The target is a bacterial acyl-[acyl-carrier-protein]--UDP-N-acetylglucosamine O-acyltransferase.

Target sequence: MTTHQTSIISNNATIGGNVSIGQFTTIYDNVIIGDNVTIEGYCEIGVSNNLSEGLPLYIGNNSHIRSHSIFYEGSKFEEGLVTGHRVTVREKTAAEKICR

Starting minibinder: GSWEYYRVRTMDYVFLMGFPYVSDDYDIVEINIYKSGDTSKYISLSESTAREILLETLALFGFSDLEILSFENKGNEVYVEVIAYR

Predicted complex (target, then binder):
């Protein structure tokens, strides 16, 4: 795992292999991050509030979260999520790839 | 051929999205929008409201803007086709 000294990463978070976490990014407690994930700087990952009902934030393998983004706990993103900058993801959001 | 197809579920809506055309600058995206909780429930959106909620959802895929090509309220779903710009 590659981090910066200004990153704050909870010991309660589950973080996979080959993960990069940028400067001034906070990874909160109720977070599950897969393998080969990049989270850029200035992000808040797994912010808690009542609407999540205690469900974790899950970020699947091979995802890339761009800078200045806020992800609340209680959402699930399967593999390959690539976001824009300054994204706010509220609770109980789920995104999944569907085979056709 | 095959192309990517995604489901995005939020508190208010379910989005089923297909990407029939992908390029470096823009994609063409076909979206069906349903009410969350009960996808058989009546839904009707204004074009401006649909634009707002789609911009928020497409940002999850790295898009910053969109242009609506087709828009139709169809009872329990709203069909929208857009050009989505990175």
């Amino acid at each position: 795992m590659t981090t910066h000294q200004t990153s704050i990463i909870s010991n309660n978070a589950t973080i996979g292999g080959n993960v990069s976490i940028g400067q001034f990014t906070t990874i909160y407690d109720n977070v599950i991050i897969g393998d080969n994930v990049t989270i850029e700087g200035y992000c808040e990952i797994g912010v808690s509030n009542n609407l999540s009902e205690g469900l974790p934030l899950y970020i699947g393998n091979n995802s890339h979260i761009r800078s200045h983004s806020i992800f609340y706990e209680g959402s699930k993103f399967e593999e390959g999520l690539v976001t824009g900058h300054r994204v706010t993801v509220r609770e109980k959001t789920a995104a999944e790839k569907i085979c056709r | 051929g095959s192309w990517e197809y995604y489901r995005v579920r939020t508190m208010d809506y379910v989005f089923l999205m297909g990407f029939p055309y992908v390029s470096d600058d823009y994609d063409i995206v076909e979206i069906n929008i349903y009410k969350s909780g009960d996808t058989s429930k009546y839904i009707s959106l204004s074009e401006s409201t649909a634009r707002e909620i789609l911009l928020e959802t497409l940002a999850l895929f790295g898009f910053s803007d969109l242009e609506i090509l087709s828009f139709e309220n169809k009872g329990n779903e709203v069909y929208v086709e857009v050009i989505a710009y990175r």

Nothing here was measured in the lab; both the structures and the effect of each mutation were predicted by computer.

## Trial 1

With the binder mutations Tyr6→Lys in strand 1 and Ala59→Pro and Leu60→Ala in the helix, predicted affinity fell below that of the starting design. Neither version docked convincingly, so contacts could not explain the drop. Proline tends to disrupt helices, but its effect was not separated from the others.

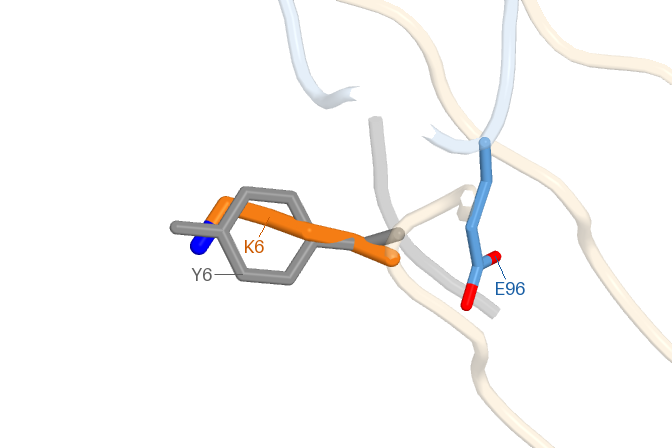
Tyr6→Lys near target Glu96, with the old binder laid onto the new pose, the old side chain gray, the new one orange and target residues blue. These views use one predicted model apiece and draw its polar contacts as dashes; the discussion ignores those that don't recur across predictions.

## Trial 2

Arg7→Lys and Val8→Phe in strand 1, with Gly62→Thr in a loop, were predicted to weaken binding. Again there was no reliable pose to interpret, and the starting sequence remained the best design so far.

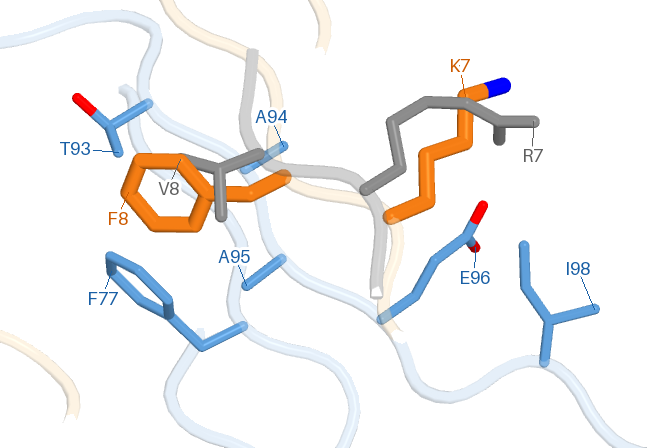
Arg7→Lys and Val8→Phe with target Phe77, Thr93, Ala94, Ala95, Glu96 and Ile98.

## Trial 3

The prediction for Ser36→Ala was essentially no change. Removing this loop hydroxyl left the binder's placement unresolved, and the mutation was not kept.

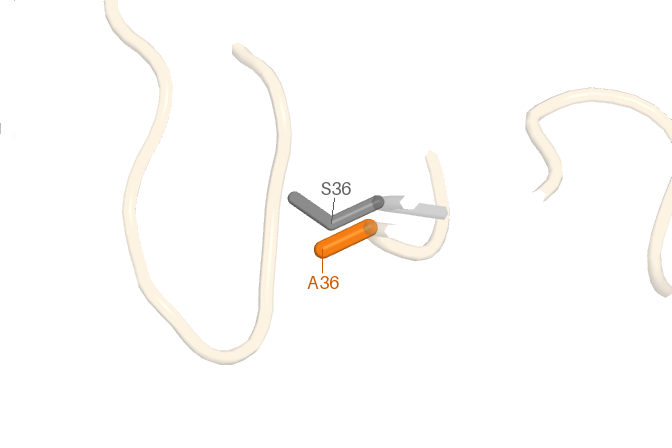
Ser36→Ala, with no target residue close enough to be drawn.

## Trial 4

With Tyr6→Trp, predicted binding improved greatly. The binder now had a well-defined pose, in which the tryptophan packed against target Gly80, Leu81, Ala95, Glu96 and Lys97. Its indole is broader than the tyrosine ring, and probably suited a surface made of small residues, a leucine and the aliphatic parts of charged side chains.

On either side of it, binder Tyr5 and Arg7 made backbone hydrogen bonds to target Ile98 and Glu96, pairing strand 1 with the target chain as in a β-sheet. Trp6 was carried forward.

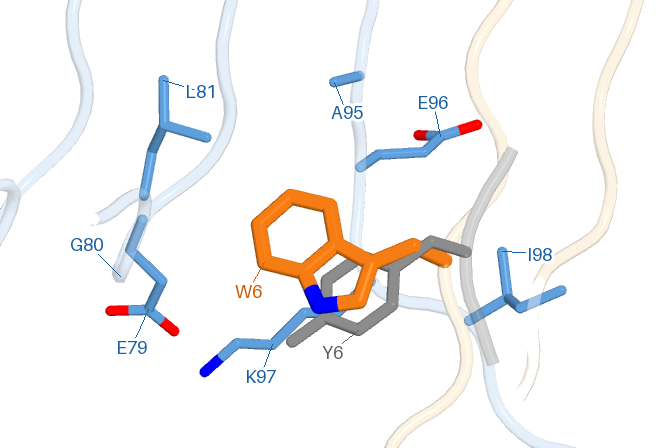
Tyr6→Trp with target Glu79, Gly80, Leu81, Ala95, Glu96, Lys97 and Ile98.

## Trial 5

Modeling suggested that Tyr5→Phe, Arg7→Lys and Leu60→Met together cost the binder affinity relative to the best design so far. Phe5 preserved the tyrosine's backbone bond and its packing on target Ile98 and Arg100. Lys7 kept the backbone bond to target Glu96 but lost arginine's salt bridge and packing with it. Met60 reached beyond target Phe77, leucine's partner, to Val89 and Thr93. The missing salt bridge was a plausible cause, though not an isolated one, and Trp6 remained the only retained mutation.

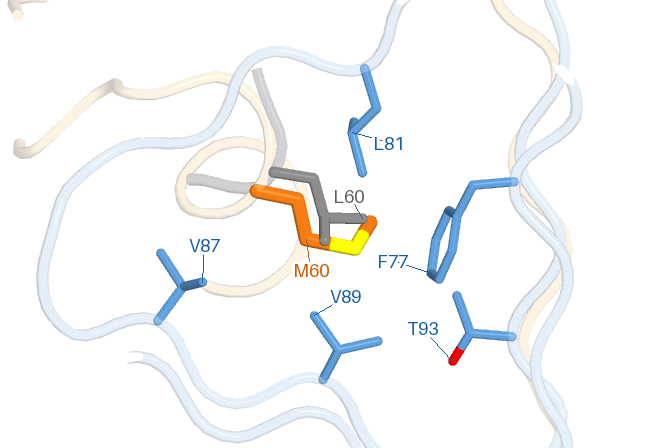
Leu60→Met with target Phe77, Leu81, Val87, Val89 and Thr93.

## Trial 6

After Glu4→Asp, Met11→Tyr and Leu60→Ile, computed affinity stood below that of the best design so far. In strand 1, Asp4 held the salt bridge to target Lys97 but no longer packed against it. In the following loop, Tyr11 only grazed target Lys92, on which methionine had rested. The β-branched Ile60 traded target Phe77 for Val87 and Val89. Any of these shifts could have contributed, and none was kept.

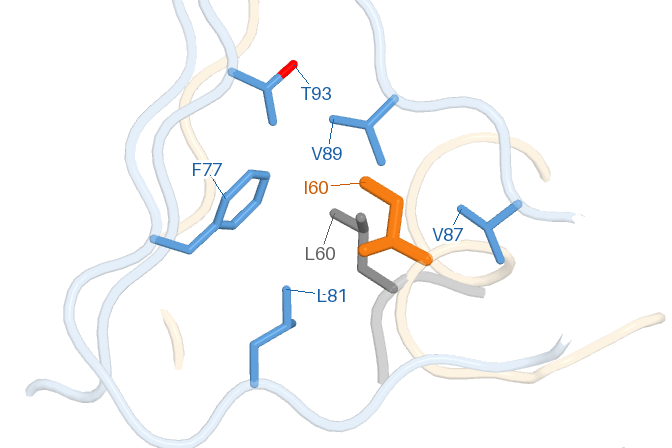
Leu60→Ile with target Phe77, Leu81, Val87, Val89 and Thr93.

## Trial 7

Glu4→Asp alone was predicted to weaken binding. This time aspartate retained both the salt bridge and the packing with target Lys97, so the contacts did not explain the loss. Glutamate's extra methylene may allow a more comfortable geometry, and Glu4 stayed.

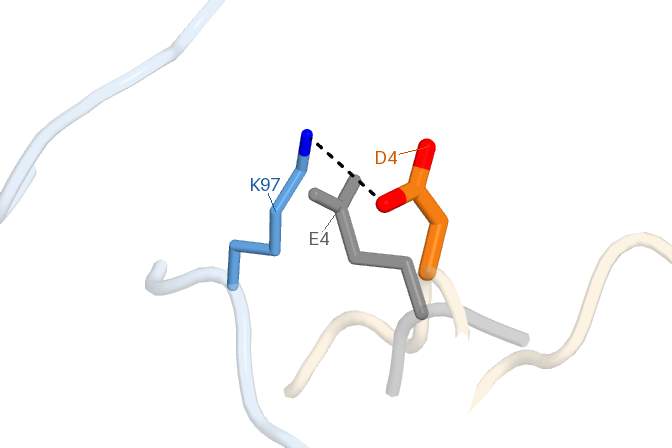
Glu4→Asp with target Lys97.

## Trial 8

For Arg7→Asp, Val8→Gln and Leu60→Thr, the prediction was a large loss. The binder no longer docked reliably, and the set was discarded. Arg7 had formed a salt bridge with target Glu96, where aspartate would bring a like charge. Val8 and Leu60 had packed on target Ala95 and Phe77, nonpolar partners less suited to glutamine and threonine. All three mutations were therefore reasonable suspects.

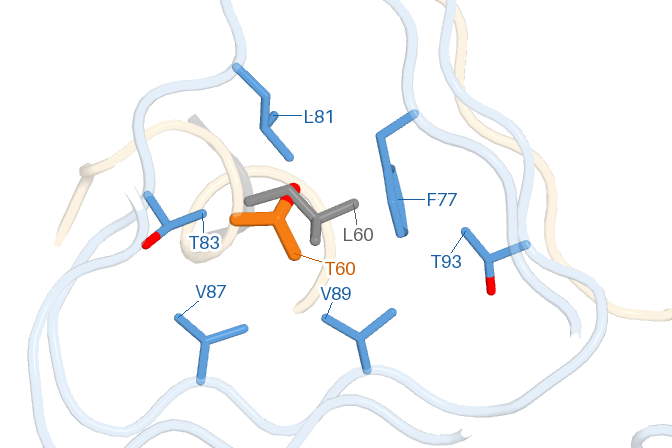
Leu60→Thr with target Phe77, Leu81, Thr83, Val87, Val89 and Thr93, the variant laid onto the earlier design's pose.

## Trial 9

Modeled binding worsened with Leu60→Phe. Leucine had packed on target Phe77, whereas the ring also reached Phe71, Leu81, Thr83 and Val89, so lost contact was not the explanation. This hydrophobic patch may be sensitive to shape, with a bulky ring disturbing the seating of the helix. Leu60 was retained.

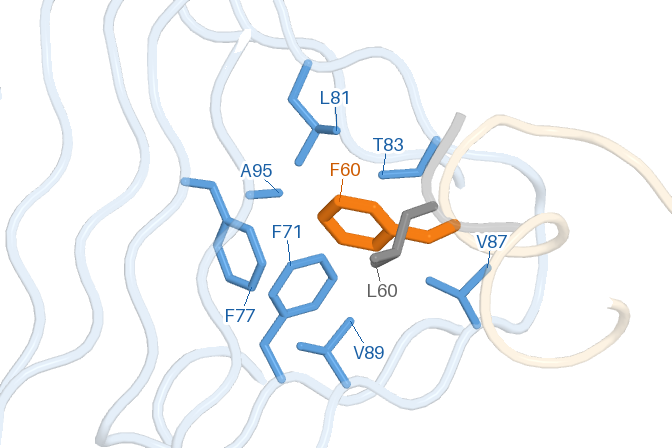
Leu60→Phe with target Phe71, Phe77, Leu81, Thr83, Val87, Val89 and Ala95.

## Trial 10

Modeling suggested that the binder retained about the same affinity upon Leu16→Ile. This strand 2 residue went from brushing target Ile98 to packing against it. A little more hydrophobic contact here apparently counted for little, and the mutation was not kept.

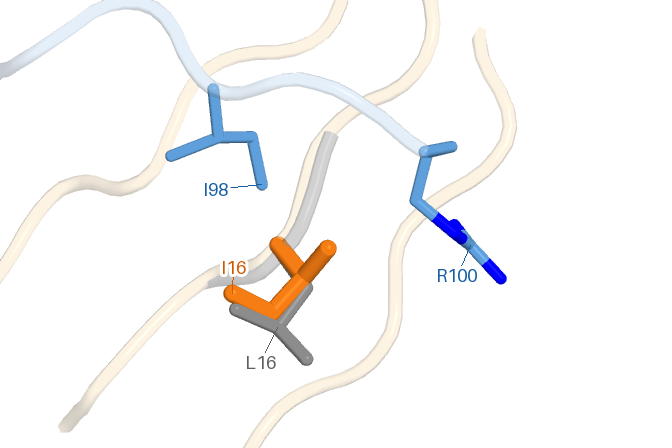
Leu16→Ile with target Ile98 and Arg100.

## Trial 11

Glu4→Arg, Tyr5→Lys and Leu16→Asp put predicted affinity below that of the best design so far. Arg4 lost glutamate's hold on target Lys97, as expected of two positive side chains. Lys5 kept the backbone bond and packing of tyrosine, but set another positive charge beside target Arg100. Asp16 packed on target Ile98 without forming a salt bridge, and binder Arg7 lost its own bridge to target Glu96. Poorer charge matching probably contributed, and the set was dropped.

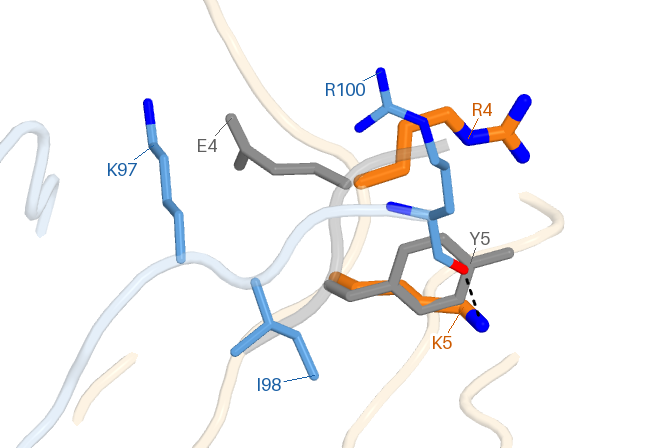
Tyr5→Lys and Glu4→Arg with target Lys97, Ile98 and Arg100.

## Trial 12

Leu16→Phe, Phe61→Pro and Gly62→Tyr were predicted to weaken binding severely. No trustworthy pose remained, and none was kept. Leu16 had only skimmed target Ile98, Phe61 had packed on target Leu81, and Gly62 had lain lightly against target Val82, Thr83 and Gly84. Proline would remove the ring and could distort the helix end, while tyrosine might crowd the target loop, but the effects could not be separated.

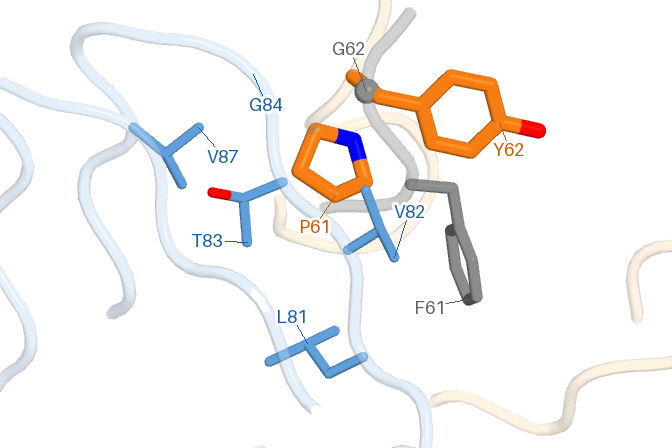
Gly62→Tyr and Phe61→Pro with target Leu81, Val82, Thr83, Gly84 and Val87.

## Trial 13

The prediction for Gly1→Asp, Leu16→Glu and Pro20→Leu was a gain. Glu16 exchanged leucine's glancing contact with target Ile98 for a salt bridge to target Arg100, which the shorter aspartate had not made in trial 11. Positions 1 and 20 had no steady target contact before or after. The bridge was the most visible explanation, although leucine might also suit strand 2 better than proline. All three were carried forward in the new best design so far.

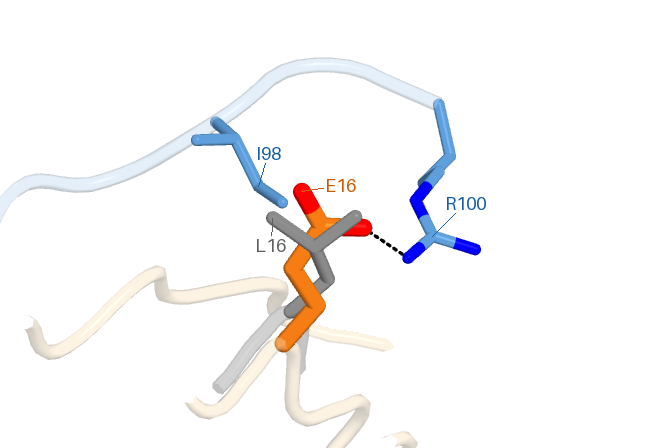
Leu16→Glu with target Ile98 and Arg100.

## Trial 14

Predicted binding held with Lys35→Gln. Neither side chain at this strand 3 position engaged the target steadily, which probably explained why the charge mattered so little. Lys35 stayed.

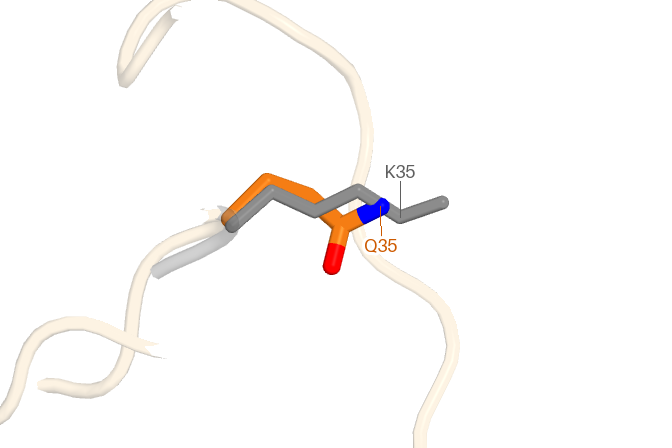
Lys35→Gln, with no target residue close enough to be drawn.

## Trial 15

Modeling suggested that the binder gained affinity upon Thr10→Met. Threonine in strand 1 had only grazed target Lys92, whereas methionine packed on target Thr93. Nearby, binder Arg9 gained a hydrogen bond to the Lys92 backbone, and binder Met11 stopped packing on that lysine. The longer, flexible side chain probably let this end of the strand settle more closely. Met10 was carried forward.

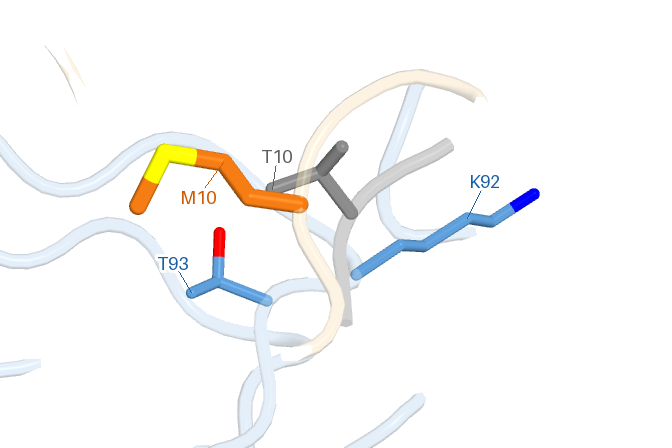
Thr10→Met with target Lys92 and Thr93.

## Trial 16

After Met11→Glu, Tyr21→Glu and Asn73→Gln, computed affinity was about level with that of the best design so far. Glu11 turned a faint contact with target Arg90 into a salt bridge, but binder Glu16 lost its bridge to target Arg100. Positions 21 and 73, in strands 2 and 4, made no steady target contact in either version. One ion pair may simply have offset the other, and the set was not kept.

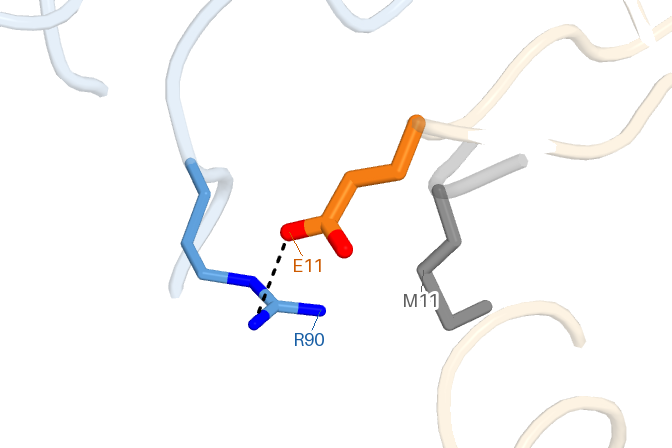
Met11→Glu with target Arg90.

## Trial 17

Tyr5→Glu, Glu56→Gln and Leu60→Val were predicted to weaken binding. Glu5 kept its backbone bond and packing with target Ile98 but lost tyrosine's contact with Arg100, and the bridge from binder Glu16 to that arginine also disappeared. In the helix, neutral Gln56 gave up the salt bridge to target Arg90. Leu60 by now packed on target Leu81 and made a backbone hydrogen bond to Gly84, and the shorter valine kept only the bond. The loss may have been shared among these sites, and none of the mutations was retained.

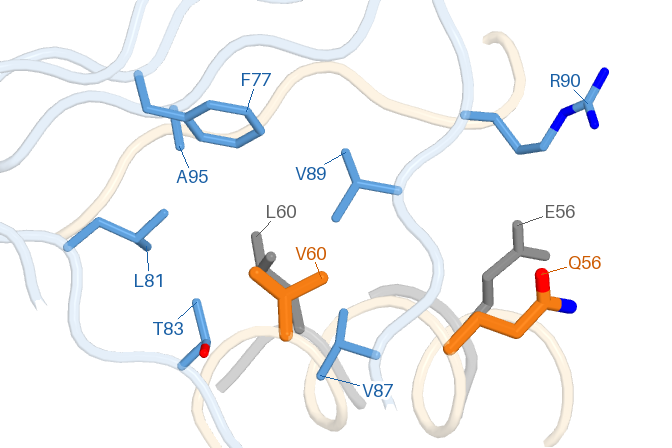
Leu60→Val and Glu56→Gln with target Phe77, Leu81, Thr83, Val87, Val89, Arg90 and Ala95.

## Trial 18

For Lys35→Gln, now alongside Met10, the prediction was again no real change, and it was not kept. Position 35 still had no steady target contact. Binder Arg9 lost its hydrogen bond to the backbone of target Lys92, suggesting that this bond was not the main source of the gain with Met10.

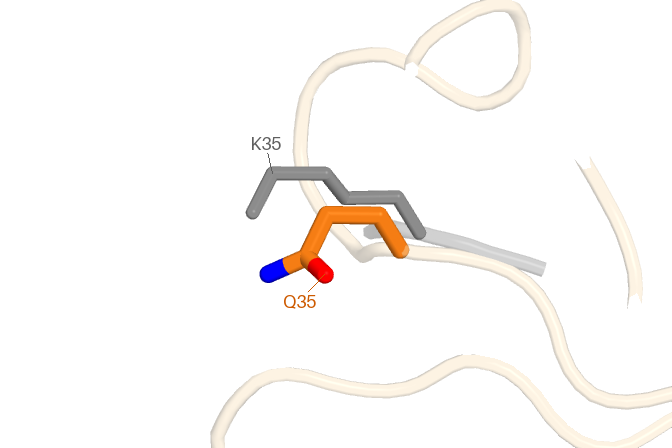
Lys35→Gln, with no target residue near enough to be drawn.

## The final design

The best design overall came from trial 15 and carried Gly1→Asp, Tyr6→Trp, Thr10→Met, Leu16→Glu and Pro20→Leu. It had a confidently modeled interface and was predicted to bind far better than the start.

Final sequence: DSWEYWRVRMMDYVFEMGFLYVSDDYDIVEINIYKSGDTSKYISLSESTAREILLETLALFGFSDLEILSFENKGNEVYVEVIAYR

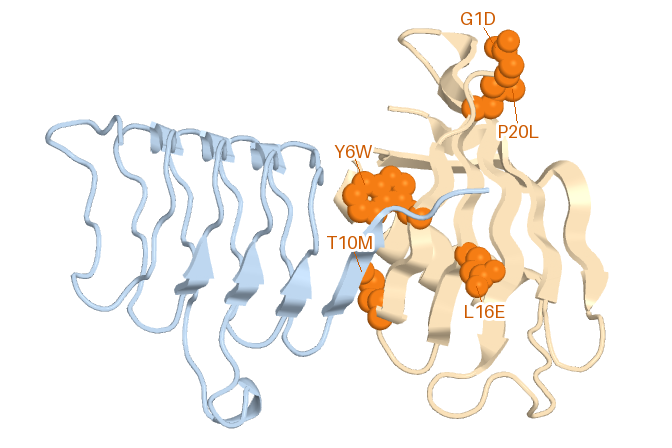
The whole final complex, with the target pale blue, the binder pale orange and side chains that differ from the start as orange spheres.

## What this target wants

The predictions favor a binder strand paired with the target, with backbone hydrogen bonds from binder positions 5, 7 and 9 to target Ile98, Glu96 and Ala94. The clearest side-chain preference was tryptophan at position 6, spanning target Gly80, Leu81 and Ala95 through Lys97. Methionine at position 10 was favored against target Thr93, while Tyr5 covered target Ile98 and Arg100.

Around that strand, the predictions favor long, complementary charged side chains: binder Glu4 for target Lys97, Arg7 for Glu96, Glu16 for Arg100 and Glu56 for Arg90. Only Glu4 among these charges was tested alone, and even aspartate fell short there. On the helix, they favor Leu60 and Phe61 against target Leu81. Every variant that replaced Leu60 fared worse, though only phenylalanine was tried by itself.

The predictions argue against reversing the charges at positions 4 and 7 and, more tentatively, against proline in the helix or bulk at Gly62. They also give no reason to pursue contact for its own sake, since broader packing brought no gain at position 16 and came with a loss at position 60.